# Nanobody replacements at the surface of an OsmC-like protein

The target, an OsmC-like protein from Rikenellaceae: MIQQVTIQMTSARTYVLEGNKKCDQLNPKELMLLAGVTCAGMTAMAIMEKERVSPTRFELSISGELDTETVQSSSVFKSFRIVYNVQCECENDQMKVSRAINLAHDKHCGGVQMLRKIAPVADEIAIVNTK

The starting nanobody (VHH): QVQLQESGGGLVQAGGSLRLSCTTSGFPVSLYPTSWFRQAPGEEREFVGEIFPFEGSTRYADSVKGRFTISRDNAKNTFYLQMNSLKTEDTAVYYCARLTYSSSYGPEDRYGPWGQGTQVTVSS

Co-folded model of the target and the binder:
Amino acid sequence: MIQQVTIQMTSARTYVLEGNKKCDQLNPKELMLLAGVTCAGMTAMAIMEKERVSPTRFELSISGELDTETVQSSSVFKSFRIVYNVQCECENDQMKVSRAINLAHDKHCGGVQMLRKIAPVADEIAIVNTK
Amino acid sequence: QVQLQESGGGLVQAGGSLRLSCTTSGFPVSLYPTSWFRQAPGEEREFVGEIFPFEGSTRYADSVKGRFTISRDNAKNTFYLQMNSLKTEDTAVYYCARLTYSSSYGPEDRYGPWGQGTQVTVSS
Repeated sequence: MIQQVTIQMTSARTYVLEGNKKCDQLNPKELMLLAGVTCAGMTAMAIMEKERVSPTRFELSISGELDTETVQSSSVFKSFRIVYNVQCECENDQMKVSRAINLAHDKHCGGVQMLRKIAPVADEIAIVNTK
Repeated sequence: QVQLQESGGGLVQAGGSLRLSCTTSGFPVSLYPTSWFRQAPGEEREFVGEIFPFEGSTRYADSVKGRFTISRDNAKNTFYLQMNSLKTEDTAVYYCARLTYSSSYGPEDRYGPWGQGTQVTVSS
């Protein structure tokens, strides 16, 4: 069984949940995903700001596969995947954006590091230019 | 393995409508941006439009804006190109695609894998 959460980052390093959901509309497994993905997004944007690059769109989707074959229905995540979808205005910004995301995902986001203690976390990054 | 397959091409008169489908496997359309391109004979592939995961937001090339609409059906792992008010200059092979993803360096607007293409012919 797959759980998934999608967010869009704001220019203020906050986020909007898809469907304008509030946290009390998410189940506990979705809240764990949200905590990880918001940490990744906020950390990446902080690095982008230091690199003086600003995306025109920054969406993150996180999915987690639950191990539903476990006895007693104690479902735990057996894998995670974070997909980073970014839109920029300038071609030269792609390298800075990619580096910021990799630094956040691999090193500086404690939320992602905590998820890695549960199960493997894969990442995928796509960056498109509008100009 | 990621795969995409277009369908729904054909012959249509100018001013008409046509809906293309792209059936995908190996990735969920709900998590990945997906795109339509087209290629007329003797021309390079041209971006048509793209749908993003968040809220299904879309963007389009200026030449098709207002006439074409991209949508998706997450349960069928399929996305669509609705083409209205077709013109003879819309005649092309239409391709669906996903971005090439990298964990160490973002793509340079590289698209792939691609579908095999579906022909759309708009007659006057």

The site was mostly β-strand, with an adjoining helical patch. The binder's CDR1 lay against target Q4, V83 and N85, while CDR2 covered target T6 to Q8, V16 to G19, R57 and E59. CDR3 reached the target strand from E124 to V128 and the helical residues Q94, S98 and N102.

All structures and binding effects here were computed from modelled complexes, and none was measured. Numbering is sequential along each chain, with no antibody scheme, and every replacement is on the binder.

## 1. Y101P, S104R and E108A

These CDR3 replacements gave a predicted gain. P101 kept only target E124 from tyrosine's broad footprint, but R104 formed salt bridges with target D106 and D123. A108 settled against target Q94 and I127, where glutamate had only grazed Q94, and binder D109 gained a backbone pairing with target I127.

Complementary charge and a closer fit probably outweighed the lost ring, though no replacement was isolated. All three were carried forward.

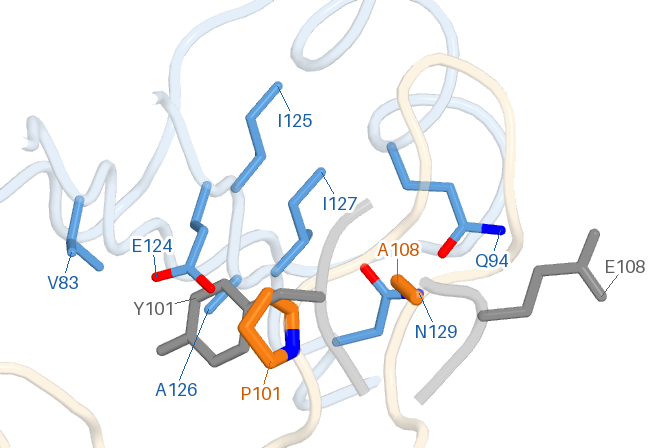
Y101P and E108A near target V83, Q94, E124 and I127, with old side chains gray, new ones orange and target residues blue. Only one of the repeated predictions is pictured each time, with dashes for its possible hydrogen bonds; the text counts only contacts that most of the models share.

## 2. S103G

The modelled interaction got weaker with S103G, and it was dropped. This CDR3 serine had only brushed target S98, and glycine made no lasting contact. Binder Y105 gained contact with target N102, but binder S102 lost its backbone hydrogen bond to target I125, and binder D109 came away from target V128 and N129. Glycine's flexibility may have loosened the loop's alignment with the strand.

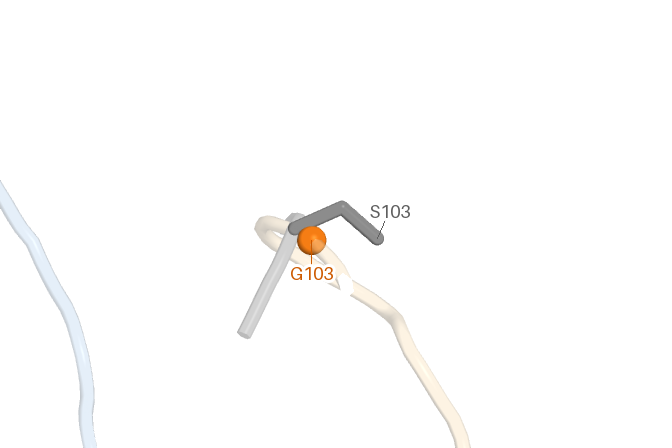
S103G, with no target residue near enough to be drawn.

## 3. L31E, L99Y and S102F

This mutant was predicted to be strongly deleterious and was discarded. In the best design so far, binder L31 had touched target Q4, binder L99 had rested on target A126 to V128, and binder S102 had hydrogen-bonded to target I125. The mutant could not be placed reliably, so its contacts offer no explanation. Added charge in CDR1 or crowding in CDR3 are both possible causes.

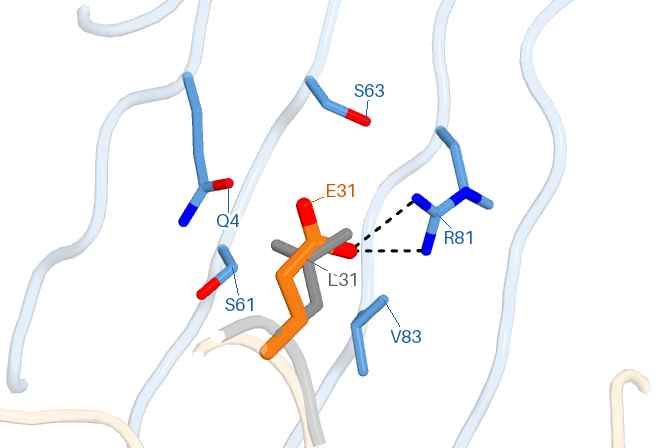
L31E with target Q4, S61, S63, R81 and V83.

## 4. P53N, E55D and A108N

A large predicted loss ruled out this combination. Beforehand, binder P53 had contacted target N85, binder E55 had bonded to target E18 and G19, and binder A108 had fitted against target Q94 and I127. No dependable arrangement emerged afterwards. Losing proline's rigidity, shortening residue 55 or enlarging residue 108 could each have contributed.

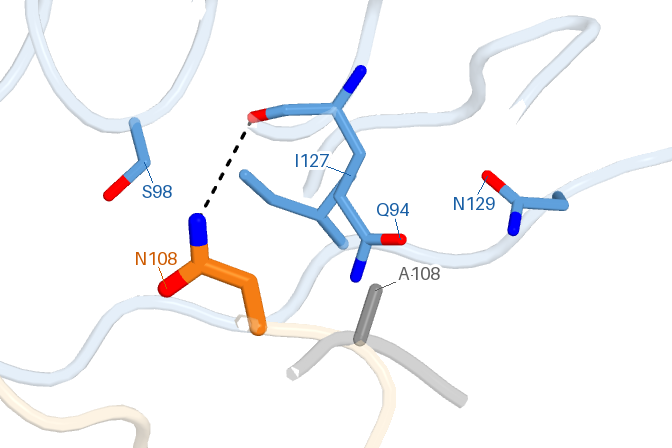
A108N beside target Q94, S98, I127 and N129.

## 5. F52W

With F52W, the modelled interaction got much stronger. The CDR2 phenylalanine had contacted target R57, E59 and V128. Tryptophan retained these and extended to target N85, V86 and Q87, suggesting that its larger ring filled available space across neighbouring strands.

Binder L99 lost contact with target V128, and binder R104 lost a backbone hydrogen bond to target S98, apparently an affordable price. The gain belonged to this single replacement, which was kept.

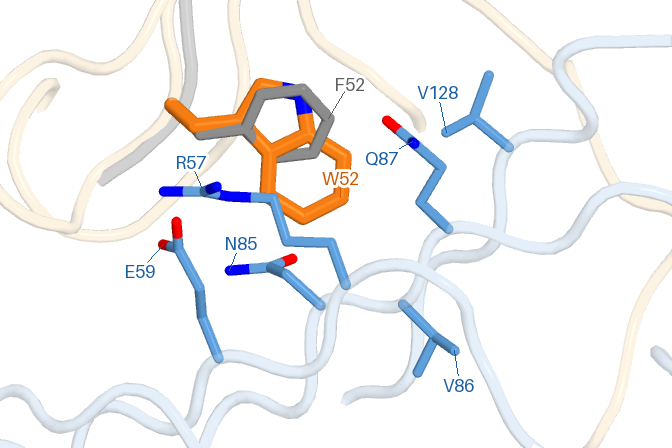
F52W among target R57, E59, N85, V86, Q87 and V128.

## 6. P33Y and P53H

This pair was expected to hurt badly and was not retained. In CDR1, P33 had rested on target N85, while P53 in CDR2 had skimmed target residues including T6, E59 and N85. The mutant's placement was too uncertain to interpret. Two larger rings near the same patch may have crowded it, or removing the prolines may have reshaped the loops.

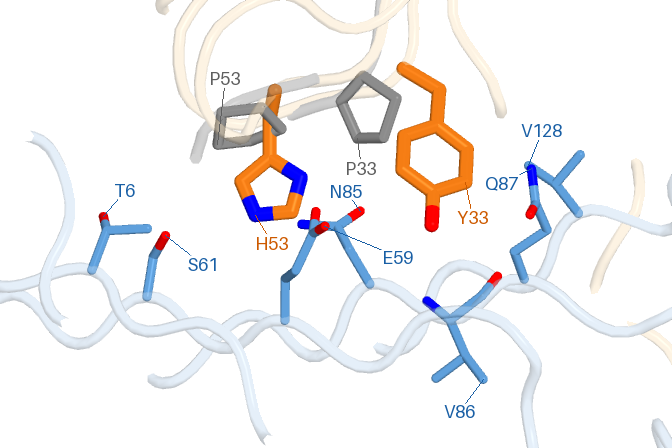
P53H and P33Y near target T6, E59, S61, N85 and V128.

## 7. P33I and Y105F

Together, these replacements were predicted to be beneficial, and both were kept. Binder I33 touched target N85 as proline had, so proline was not essential there. In CDR3, F105 preserved tyrosine's contact with target S98 and added target M95, plausibly because a nonpolar ring suits methionine. Backbone hydrogen bonds also appeared from binder S30 to target Q4 and from binder A108 to target Q94. Either replacement could have driven the gain.

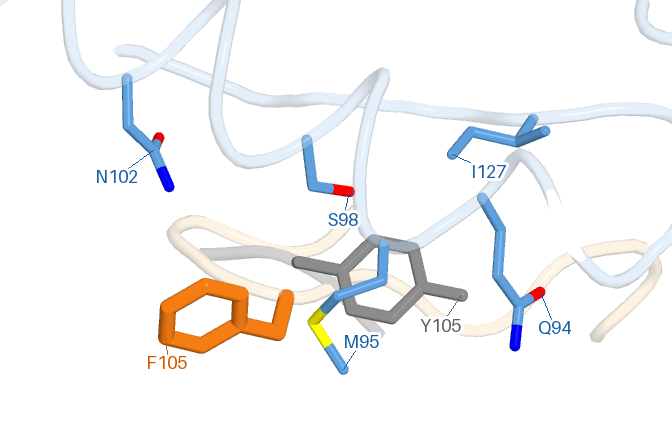
Y105F with target Q94, M95, S98, N102 and I127.

## 8. E55D and S102I

This mutant was far inferior by the score and was set aside. The shorter D55 lost glutamate's hydrogen bonds to target E18 and G19. It formed a salt bridge with target R57 instead, but also sat near the negative charge of target E59. Binder I102 kept the backbone bond to target I125 and added packing there, while binder D109 lost packing with target N129.

The contacts cast more suspicion on E55D, which also appeared in mutant 4, but it was not tested alone.

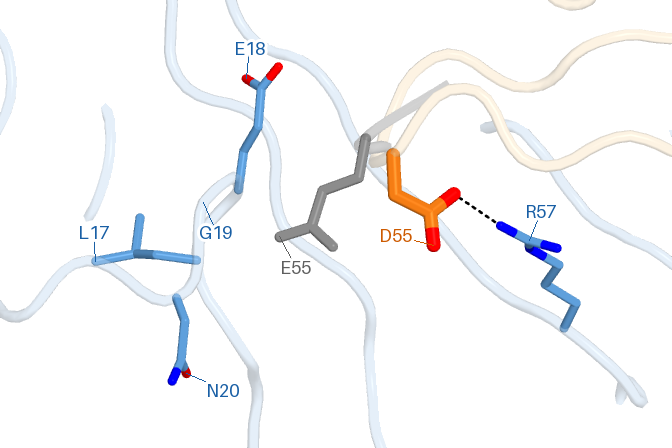
E55D near target L17, E18, G19, N20 and R57.

## 9. S30Q

S30Q was predicted to be neutral, so serine stayed. Glutamine at this CDR1 position still hydrogen-bonded to target Q4, trading a backbone bond for packing against that residue. Binder L31 also picked up target S61. These small changes seem to have balanced out.

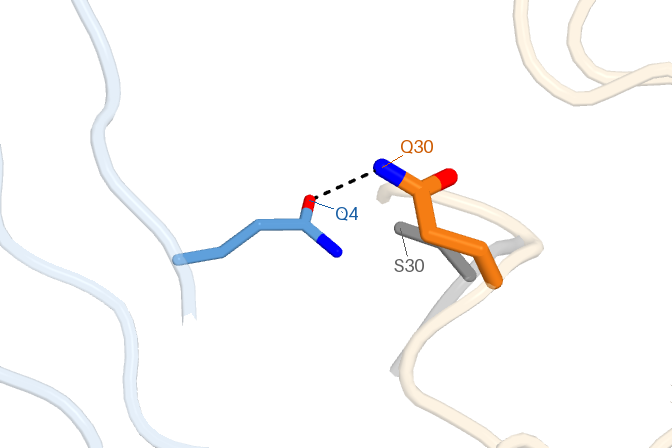
S30Q beside target Q4.

## 10. R59K and F105L

The modelled interaction was about as strong with this pair, and neither was adopted. In CDR2, K59 gave up arginine's contact with target T130 and only grazed target Q87 and K131. Binder L105 held on to target M95 but lost S98. New contacts elsewhere, including binder A108 against target V128 and a hydrogen bond from binder D109 to target N129, may have compensated.

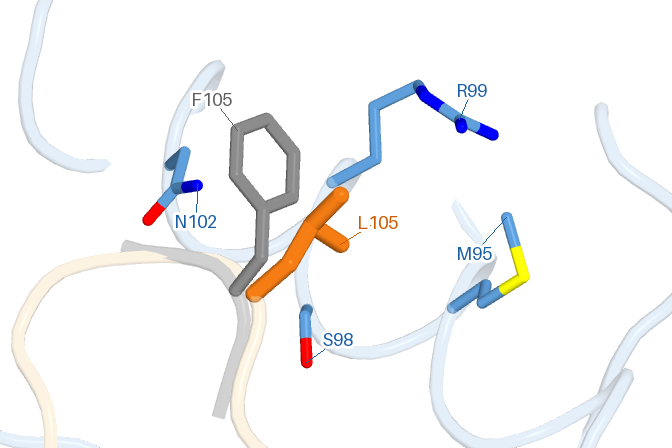
F105L with target M95, S98, R99 and N102.

## 11. E55N, R59L and D109Y

The result was a predicted loss, leaving the best design so far unchanged. Binder N55 preserved the hydrogen bonds to target E18 and G19 but not the packing on E18, and binder L59 lost target T130. Binder Y109 lay against target Q94, giving up aspartate's backbone pairing with target I127 and its contacts with V128 and N129. Binder F105 also left target M95. Detachment from the strand is a plausible cause, although the replacements cannot be separated.

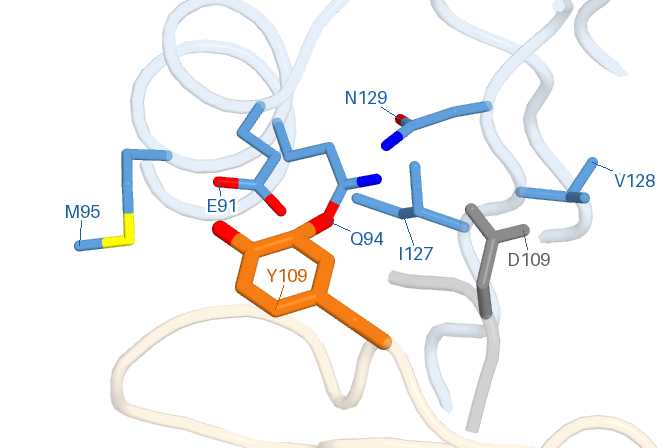
D109Y near target Q94, M95, I127, V128 and N129.

## 12. S102E and P107K

These CDR3 replacements were expected to help, and both were carried forward. Their own contacts hardly explain it: E102 kept serine's backbone bond to target I125, and K107, like proline, made only glancing contact. Nearby, binder S103 and the backbone of R104 gained hydrogen bonds to target D123, while binder S30 lost its backbone bond to target Q4. The benefit may have come indirectly through the shape of CDR3.

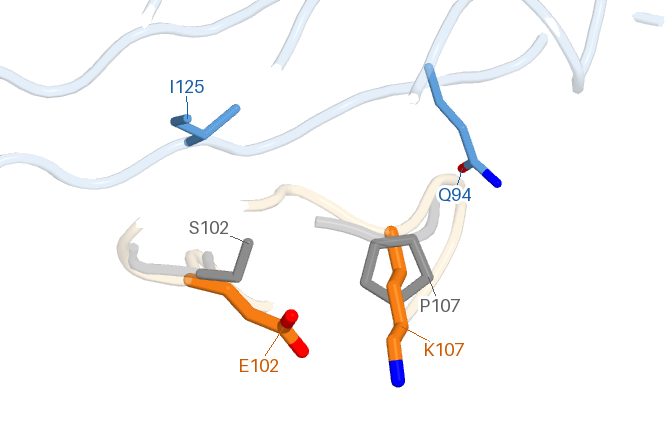
S102E and P107K with target Q94 and I125.

## 13. I33T, E102K and A108L

This combination brought a large predicted loss and was rejected. Binder T33 gained hydrogen bonds to target N85, but binder K102 lost the backbone pairing with target I125. Binder L108 touched target Q94 and M95, without alanine's contact with target I127 or backbone bond to Q94. The hydrogen bonds from binder S103 and R104 to target D123 also vanished. Extra bulk at 108, charge reversal at 102 or both may have displaced CDR3.

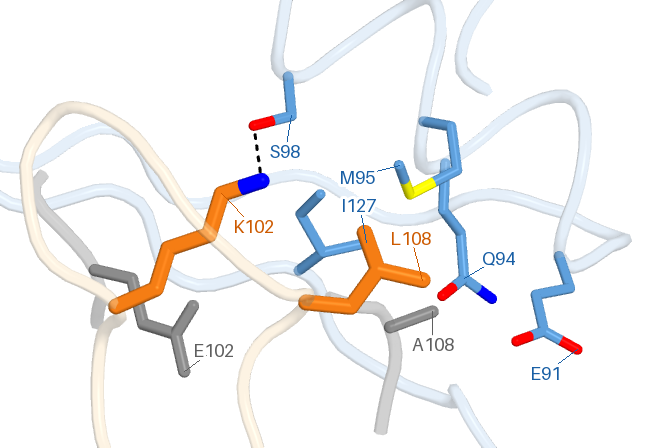
A108L and E102K near target Q94, M95, S98 and I127, with the old binder laid onto the new pose.

## 14. S30A

Predicted binding was essentially unchanged by S30A, and serine was retained. Alanine lost the hydrogen bond to target Q4 and found no stable partner. Together with S30Q, this suggests that the bond contributed little, perhaps because water can readily replace it.

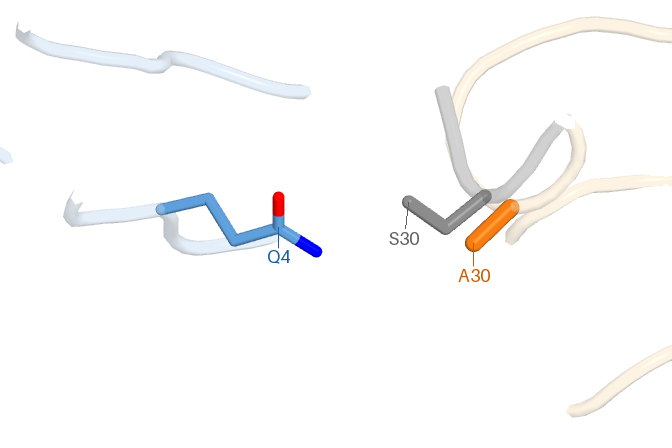
S30A next to target Q4.

## 15. S57A and L99H

This mutant was predicted to be deleterious and was not kept. In CDR2, A57 lacked the hydroxyl of serine and lost the hydrogen bond to target R57. In CDR3, H99 preserved leucine's contacts with target A126 and I127 and added a hydrogen bond to the I127 backbone. That bond apparently did not offset the loss at 57, the cost of placing a polar ring against nonpolar residues, or both.

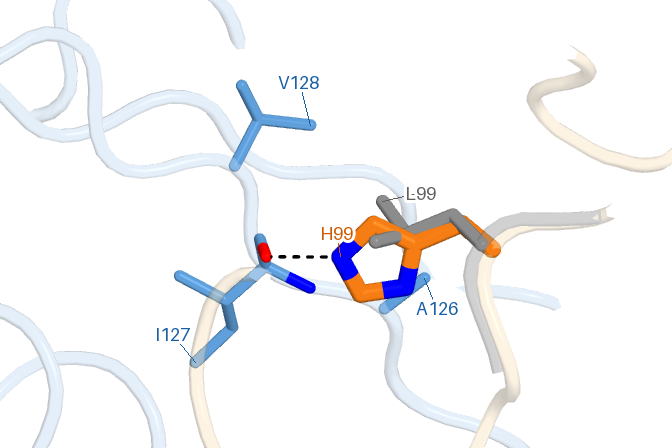
L99H against target A126, I127 and V128.

## The final design and what the target wants

The overall best was mutant 12: QVQLQESGGGLVQAGGSLRLSCTTSGFPVSLYITSWFRQAPGEEREFVGEIWPFEGSTRYADSVKGRFTISRDNAKNTFYLQMNSLKTEDTAVYYCARLTPESRFGKADRYGPWGQGTQVTVSS

It carried P33I, F52W, Y101P, S102E, S104R, Y105F, P107K and E108A. Its interface was modelled with confidence, and its predicted gain over the start was large.

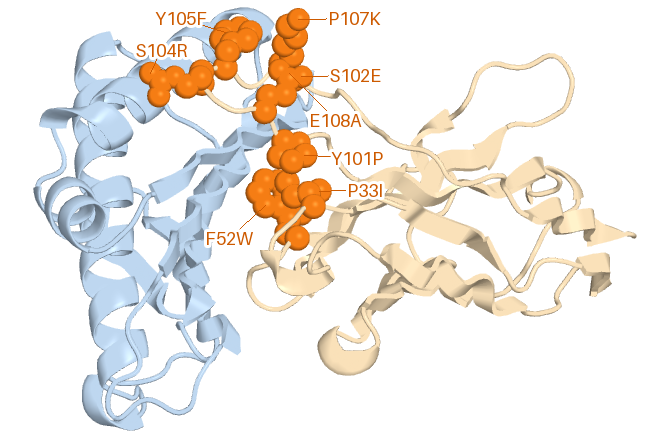
The whole final complex, with the target pale blue, the binder pale orange and side chains that differ from the start as orange spheres.

The predictions favor large aromatics in CDR2. Binder W52, spanning target R57, E59, N85 to Q87 and V128, had the clearest support. Binder F54 covered the neighbouring strands but was never varied. Alongside them, the favored design kept binder E55 reaching target E18 and G19, and binder S57 bonding to target R57. In CDR1, isoleucine suited position 33, and position 30 was tolerant.

For CDR3, the predictions favor backbone pairing from binder 102 and 109 to target I125 and I127. That arrangement came with leucine at binder 99, a small alanine at 108, arginine at 104 facing target D106, and a nonpolar side chain at 105 against target M95.

The predictions argue against glycine at binder 103. Less certainly, because they came in combinations, they also disfavor aspartate at 55, larger residues at 108 or 109, polar rings at 99, and bulky rings at 33 and 53.